A glutamate on a helix of the target, a DUF4160 domain-containing protein from Acidobacteriota, stood out at this site, its charged side chain sitting beside a run of mostly hydrophobic residues. The binder was a 126-residue nanobody.

Target sequence: MPTIWRSGGFRFVIWPDDHTPPHIHVVRGDRVVAVVNLAVDGHPISIRVNYGMKRQEMAFALAVVGENNDLFTREWVKIHGKW

Starting nanobody: QVQLQESGGGLVQAGGSLRLSCAASGNIDTIFNMGWYRQAPGKERELVASIGKLGSTNYADSVKGRFTISRDNAKNTVYLQMNSLKPEDTAVYYCAAITDASVLGRPIRESDYDYWGQGTQVTVSS

Folding the sequences together gives this model.
């Protein structure tokens, strides 16, 4: 699985076989712990699924996605083509 | 709920320096961004600088190279170091915070800040 970012003990991952809307898998160890939709085309960042992250951990993950949204969107386009 | 308390304003001669502080309290884990805005008499309030939860910074062109925003996470405090002050920097300076994660990932607007301090006066004399 291609990791595009590591921070705070989490990996931020894009699956090559996924579909729109653009999103990031948040991974700890060998487990996906959340899925976060990217902000694109006027759609805001949103939590698609939380698999048990605590409030502070989710806030951290959202901050990573928010502060790196341009990079993550560009990586999504590289993997999946124009979205 | 978040409370913001500014300090450090005052009177200073042109070319001088001041450091503003903004202490945050309450539900501080919900803060994703803090910023400094300023408003001179008869003018619209404008962004001076902002800092994200993870340290990304943004500056108004008029203050780049002179002002530095920084954060002390242990104290839940954001600082604005203002160097080489000019009379046109005279304004009320406001601290503001964003607690809504859904506004992240796009350029931040003044309306995205949902908590504001009371303001502190900075006066730069020639």
């Amino acid at each position: 699985m291609p990791t595009i970012w590591r921070s705070g003990g989490f990996r931020f991952v894009i699956w090559p076989d996924d579909h729109t809307p653009p999103h990031i898998h948040v991974v700890r160890g060998d487990r996906v712990v959340a899925v976060v939709n990217l902000a694109v085309d006027g759609h805001p960042i949103s939590i698609r699924v939380n698999y048990g992250m605590k409030r502070q951990e989710m806030a951290f993950a959202l901050a990573v996605v928010g502060e790196n949204n341009d990079l993550f969107t560009r990586e999504w386009v590289k993997i999946h083509g124009k979205w | 709920q978040v409370q913001l308390q500014e300090s450090g304003g005052g009177l200073v001669q042109a070319g001088g320096s001041l450091r503003l502080s903004c202490a945050a309290s309450g539900n501080i884990d919900t803060i994703f961004n803090m910023g400094w805005y300023r408003q001179a008499p008869g003018k619209e309030r404008e962004l001076v600088a902002s800092i994200g939860k993870l340290g990304s910074t943004n500056y108004a062109d008029s203050v780049k190279g002179r002002f530095t925003i920084s954060r002390d996470n242990a104290k839940n405090t954001v600082y604005l170091q203002m160097n080489s002050l000019k009379p046109e920097d005279t304004a009320v300076y406001y601290c503001a915070a964003i607690t809504d994660a859904s506004v992240l990932g796009r350029p931040i607007r003044e309306s995205d800040y949902d908590y504001w301090g009371q303001g502190t006066q900075v006066t730069v004399s020639s």

Residues are numbered sequentially along each chain, with no antibody numbering scheme. The glutamate, Glu67, formed hydrogen bonds with Lys53, Leu54 and Ser56 in the binder's CDR2. Along the same helix, Asp29 of CDR1 hydrogen-bonded to target Gln56, Phe32 of CDR1 covered target Ala59 and Ala63, and Ala101 of CDR3 rested against target Leu62.

Every structure and every gain or loss in binding described here was computed, not measured. Each mutant was made from the best design at that point, the incumbent, and compared with it.

The L54Y mutant was predicted to bind the target far less tightly than the incumbent. Leu54 of CDR2 had nestled against target Phe60, Ala63, Val64 and Glu67, with a backbone hydrogen bond to Glu67. With tyrosine there, the binder could not be placed reliably. The longer, rigid ring and its hydroxyl probably fitted poorly on a largely nonpolar patch that had accommodated leucine.

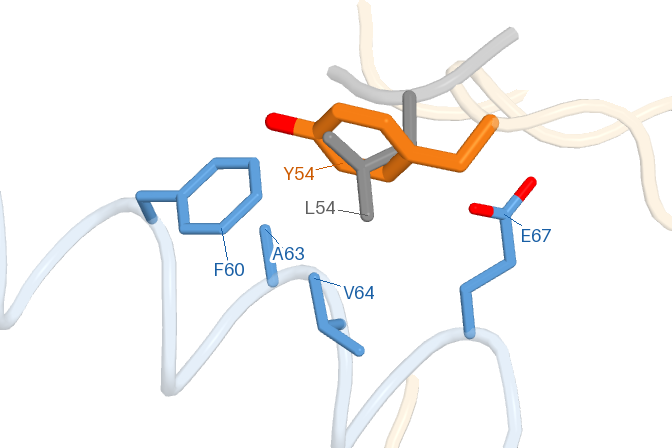
L54Y beside target Phe60, Ala63, Val64 and Glu67, with the old side chain in gray, the new one in orange and target residues in blue. Here and below, any dashes link polar atoms that lie close in one sampled model; the description keeps to bonds found in a majority of the models.

What L104I did to this binder was to lower its predicted affinity sharply. Leu104 of CDR3 had only grazed target Ala39, Ile45, Leu62 and Gly66, yet the mutant had no dependable binding mode. Isoleucine is as large and about as hydrophobic as leucine but branches closer to the backbone, which suggested that shape mattered here.

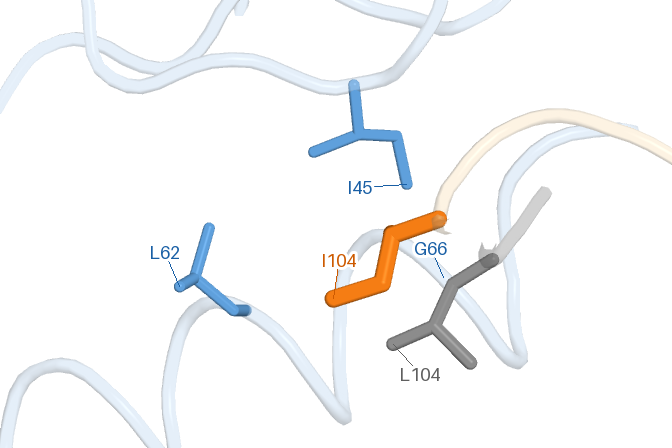
L104I overlaid on the incumbent's pose, with target Ile45, Leu62 and Gly66.

Grafting G55Y onto the incumbent greatly loosened its modelled grip on the target. Gly55 of CDR2 had made only glancing contact with target Glu67, and no convincing complex emerged with tyrosine. Glycine permits backbone angles that other residues resist, so a side chain here may have distorted the turn that presented the neighboring binder residues to Glu67.

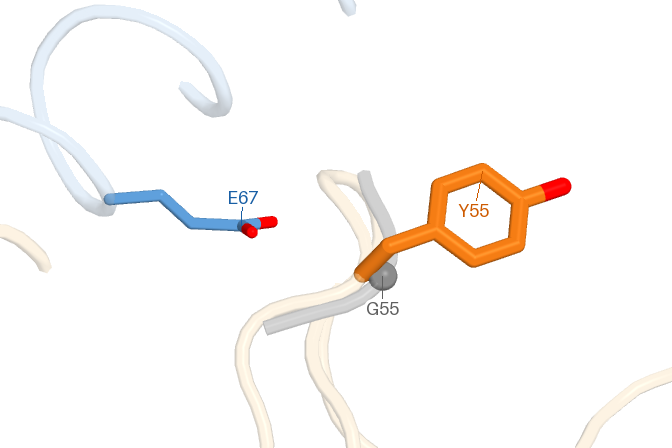
G55Y overlaid on the incumbent's pose, next to target Glu67.

Under F32L, computed binding to the target was far worse. The ring of Phe32 in CDR1 had lain across target Ala59 and Ala63, whereas the leucine mutant found no well-defined position. Alanines a helical turn apart offer a low, nonpolar surface, and a broad aromatic ring plausibly covered it in a way that leucine could not.

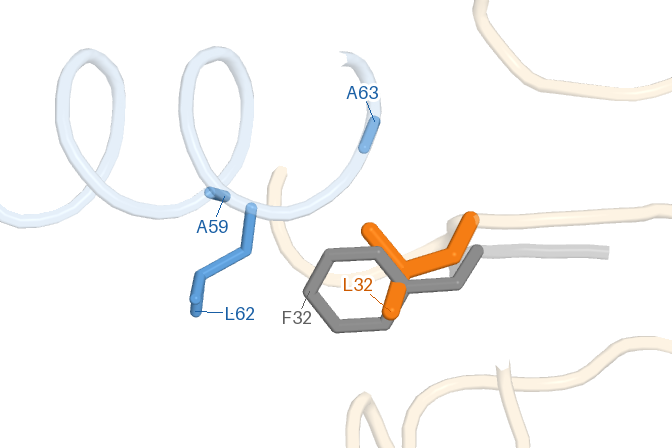
F32L with target Ala59, Leu62 and Ala63.

The G105Y mutant was expected to bind much more weakly than the incumbent. Gly105 of CDR3 had brushed target Ala39, Ile45, Gly66 and Asn69, where target loops meet the helix. The mutant's placement was uncertain. There may have been too little room for a ring, or CDR3 may have needed glycine's flexibility.

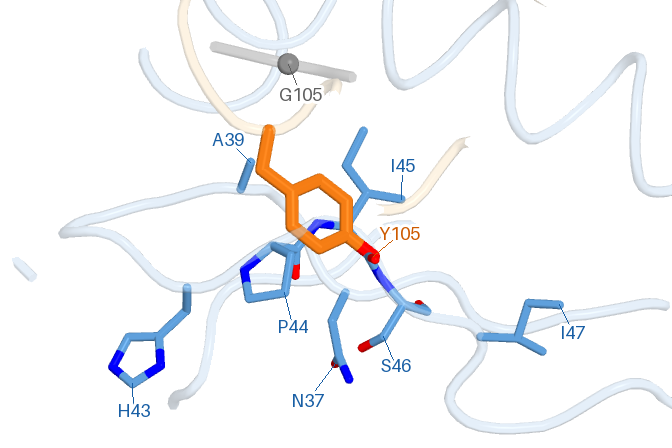
G105Y superimposed on the incumbent's pose, among target residues including Ala39, Pro44 and Ile45.

The effect of S102G on this binder was a steep fall in predicted affinity. Ser102 of CDR3 had just reached target Pro44 and Ile45, and the glycine mutant gave no trustworthy complex. Such faint contacts did not explain so large a loss, although glycine might have made the loop too mobile.

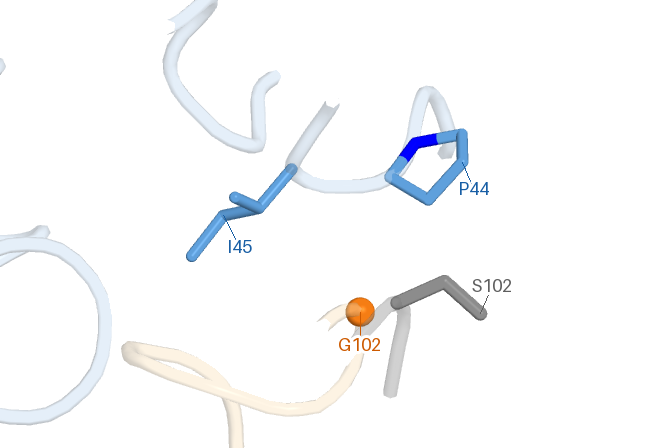
S102G superimposed on the incumbent's pose, near target Pro44 and Ile45.

Putting L104M into the incumbent loosened its predicted grip. Methionine kept the light contacts that binder Leu104 had made with target Ala39, Ile45 and Gly66, but lost the one with Leu62. A flexible, unbranched chain apparently matched this spot less well, despite being hydrophobic.

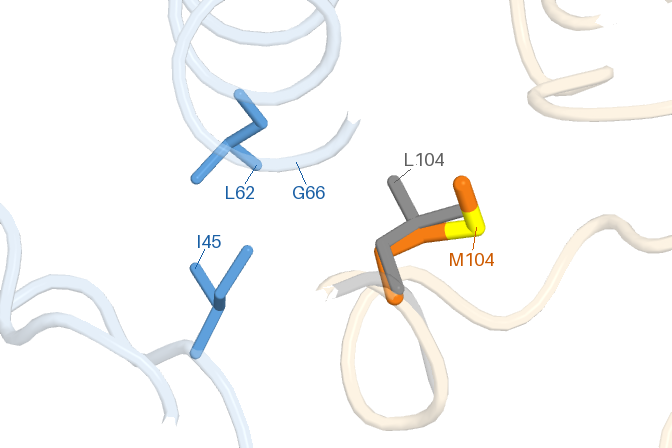
L104M with target Ile45, Leu62 and Gly66.

Under L104Q, modelled binding was much poorer. Leucine's slight contacts with target Ala39, Ile45, Leu62 and Gly66 gave way to a complex too uncertain to interpret. Glutamine brought a polar amide to nonpolar surroundings, where it would probably have shed water with little in return. The starting nanobody remained the incumbent.

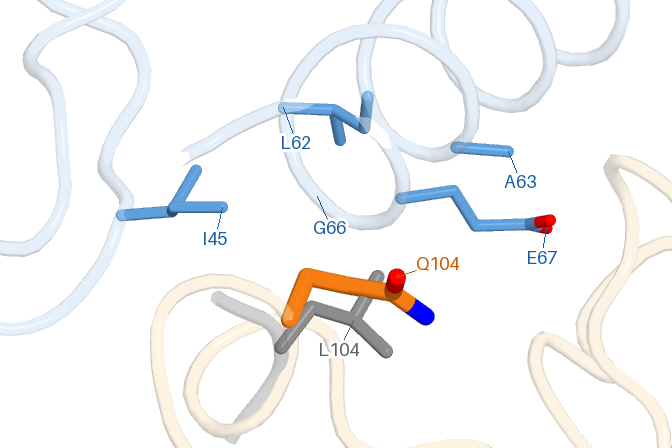
L104Q overlaid on the incumbent's pose, with target Ile45, Leu62, Ala63, Gly66 and Glu67.

The K53F mutant was predicted to bind the target more tightly than the incumbent. Phenylalanine at this CDR2 position did what lysine had done, lying against target Ala63 and keeping the backbone hydrogen bond to Glu67. New contacts appeared in CDR1, where Asp29 met target Arg55 and formed a salt bridge with it, and Thr30 settled against target Ala59. Exchanging a charged, flexible chain for a ring may have seated the binder better along the hydrophobic face of the helix. K53F was carried forward in the new incumbent.

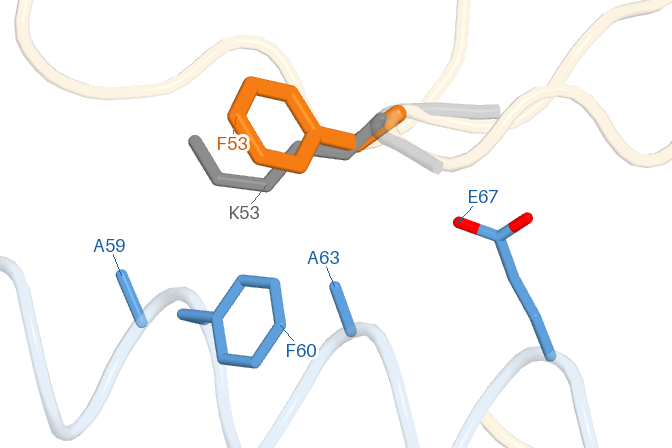
K53F with target Ala59, Phe60, Ala63 and Glu67.

What L54Y did to the binder now carrying Phe53 was to cut its computed affinity severely. Binder Leu54 had still been tucked against target Phe60, Ala63, Val64 and Glu67, and tyrosine again left no reliable pose. The same result with either neighbor at position 53 pointed to a poor fit of the tyrosine itself.

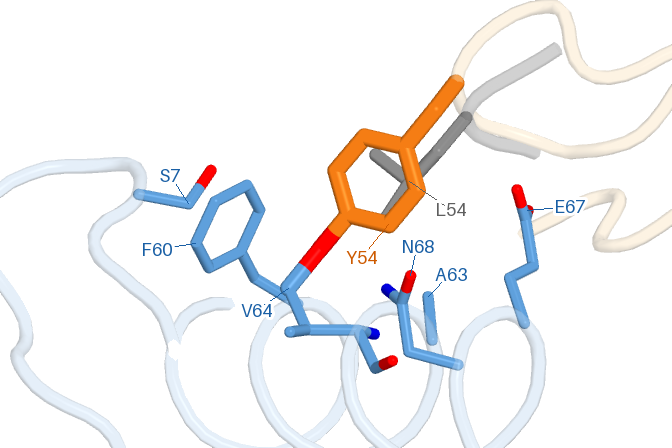
L54Y among target Ser7, Phe60, Ala63, Val64, Glu67 and Asn68.

Grafting G55N onto the incumbent weakened its predicted hold on the target. Glycine had skimmed target Glu67, while asparagine made no lasting contact. Binder Ser56 lost its backbone hydrogen bond to Glu67, and binder Leu104 lost both its packing and its main-chain hydrogen bond with target Ile45. New contacts from binder Phe53 to target Phe60 and from Leu104 to target Gly66 did not compensate. As with tyrosine, the likely cost was a change in the CDR2 turn.

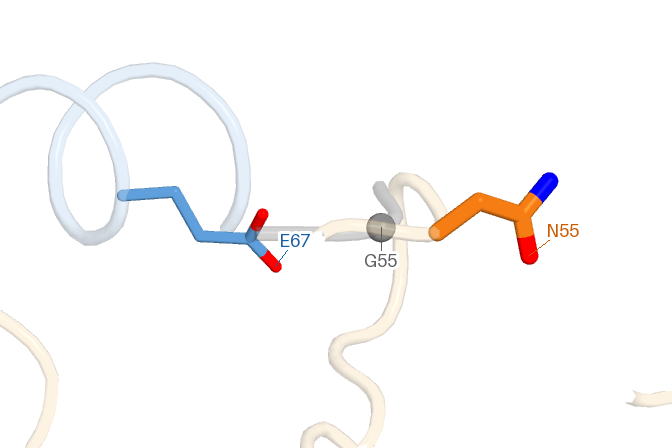
G55N next to target Glu67.

Under L104D, predicted binding was far worse. In this incumbent, binder Leu104 leaned on target Ile45, and their backbones shared a hydrogen bond. With aspartate, no credible arrangement of the complex emerged. A short, charged side chain was presumably costly to bury beside target Ile45 and Leu62.

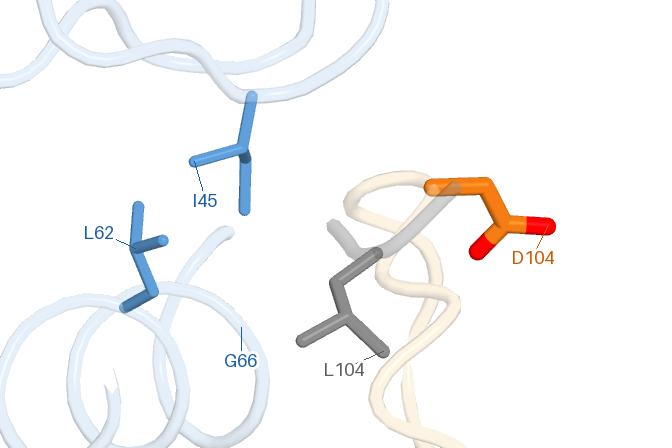
L104D with target Ile45, Leu62 and Gly66.

The F32G mutant was expected to bind far less tightly than the incumbent. The substitution removed the whole side chain that had covered target Ala59 and Ala63, and the binder's position became uncertain. Besides giving up that nonpolar contact, glycine may have slackened CDR1.

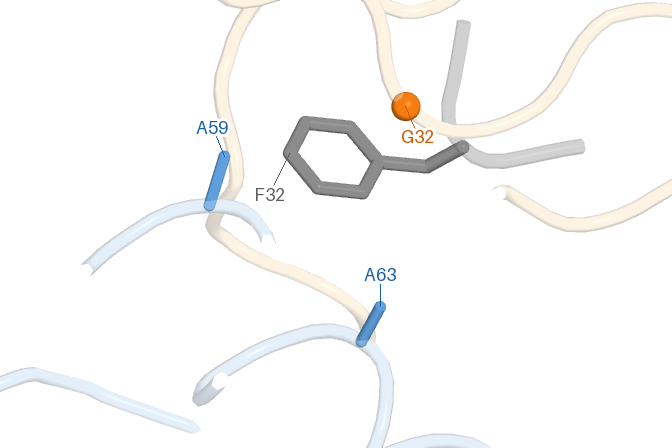
F32G opposite target Ala59 and Ala63.

The effect of L104Y on this binder was to lower its modelled affinity. Tyrosine stayed against target Ile45 and also reached Ala63, Gly66 and Glu67, while binder Phe53 gained contact with target Phe60. However, the main-chain hydrogen bond to Ile45 disappeared, as did the backbone hydrogen bond between binder Ser56 and target Glu67. The larger ring seemed to gain its extra packing by nudging the loops out of their hydrogen-bonding positions.

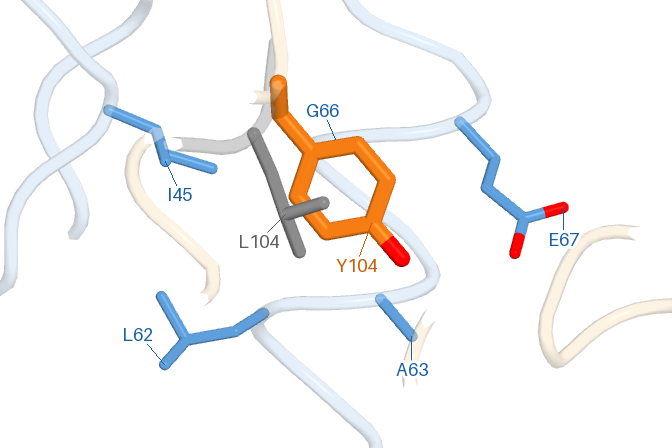
L104Y among target Ile45, Leu62, Ala63, Gly66 and Glu67.

Introducing F32S into the incumbent drastically loosened its computed grip. A small polar side chain replaced the ring over target Ala59 and Ala63, and no dependable complex resulted. Alanine methyl groups offer a hydroxyl no partner. Taken with leucine and glycine, serine suggested that this position needed both the breadth and the nonpolar character of phenylalanine.

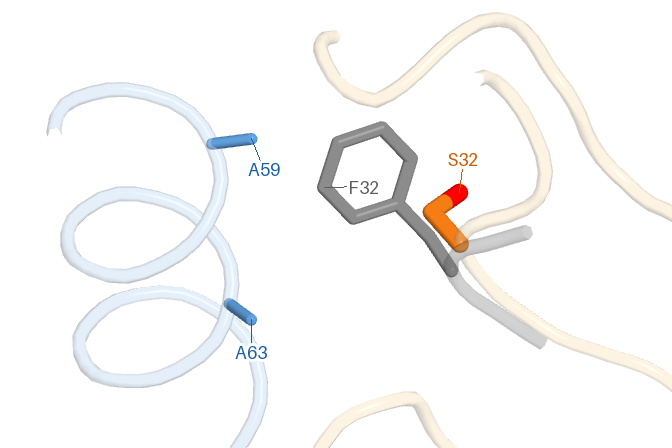
F32S superimposed on the incumbent's pose, with target Ala59 and Ala63.

Under T30F, predicted binding to the target was better. Thr30 of CDR1 had hydrogen-bonded to target Gln56 and rested on Ala59. Phenylalanine gave up that bond but spread across Ala59, Phe60 and Ala63, and binder Asp29 gained a backbone hydrogen bond to Gln56. Binder Phe53 shifted its packing from target Ala63 to Phe60, while binder Leu104 lost its packing and hydrogen bond with target Ile45. Fuller coverage of the hydrophobic helix face apparently outweighed those losses, and T30F was kept.

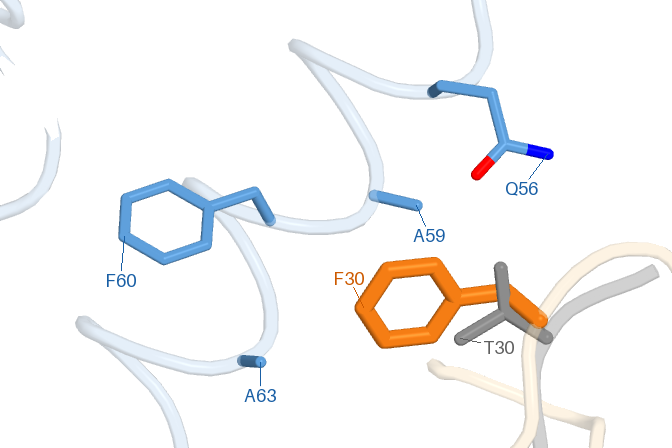
T30F with target Gln56, Ala59, Phe60 and Ala63.

The best design overall combined K53F and T30F, and it was predicted to bind far better than the starting nanobody, with a confidently modelled interface.

Final nanobody: QVQLQESGGGLVQAGGSLRLSCAASGNIDFIFNMGWYRQAPGKERELVASIGFLGSTNYADSVKGRFTISRDNAKNTVYLQMNSLKPEDTAVYYCAAITDASVLGRPIRESDYDYWGQGTQVTVSS

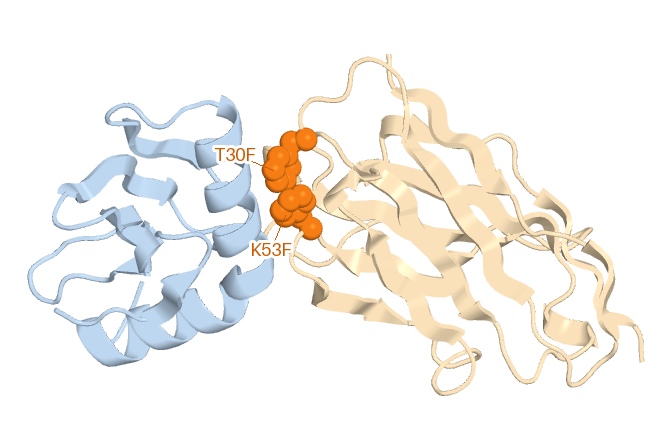
The whole final complex, with the target in pale blue, the binder in pale orange and the side chains introduced by T30F and K53F as orange spheres.

The predictions favored a binder that covered the target's helical patch of Ala59, Phe60, Ala63 and Val64 with large nonpolar side chains: phenylalanine at binder positions 30, 32 and 53, and leucine at 54. Polar contacts flanked this core. At one end, binder Asp29 formed a salt bridge with target Arg55 and hydrogen bonds with Gln56. At the other, target Glu67 was held by backbone hydrogen bonds from binder Phe53, Leu54 and Ser56 and by the Ser56 hydroxyl. CDR3 contributed Ala101 against target Leu62 and a backbone hydrogen bond from Gly105 to target Asn69.

In the binder, the predictions argued against shrinking Phe32, enlarging Leu54 to tyrosine, replacing Gly55 with asparagine or tyrosine, putting tyrosine at 105 or reducing Ser102 to glycine. Leucine was preferred at 104 over every alternative tried, whether aliphatic, aromatic, polar or charged, so light contact did not mean that a position was free to change. Added aromatic bulk was favored only at positions 30 and 53, where it lay on the hydrophobic helix face and left the hydrogen bonds to target Glu67 intact.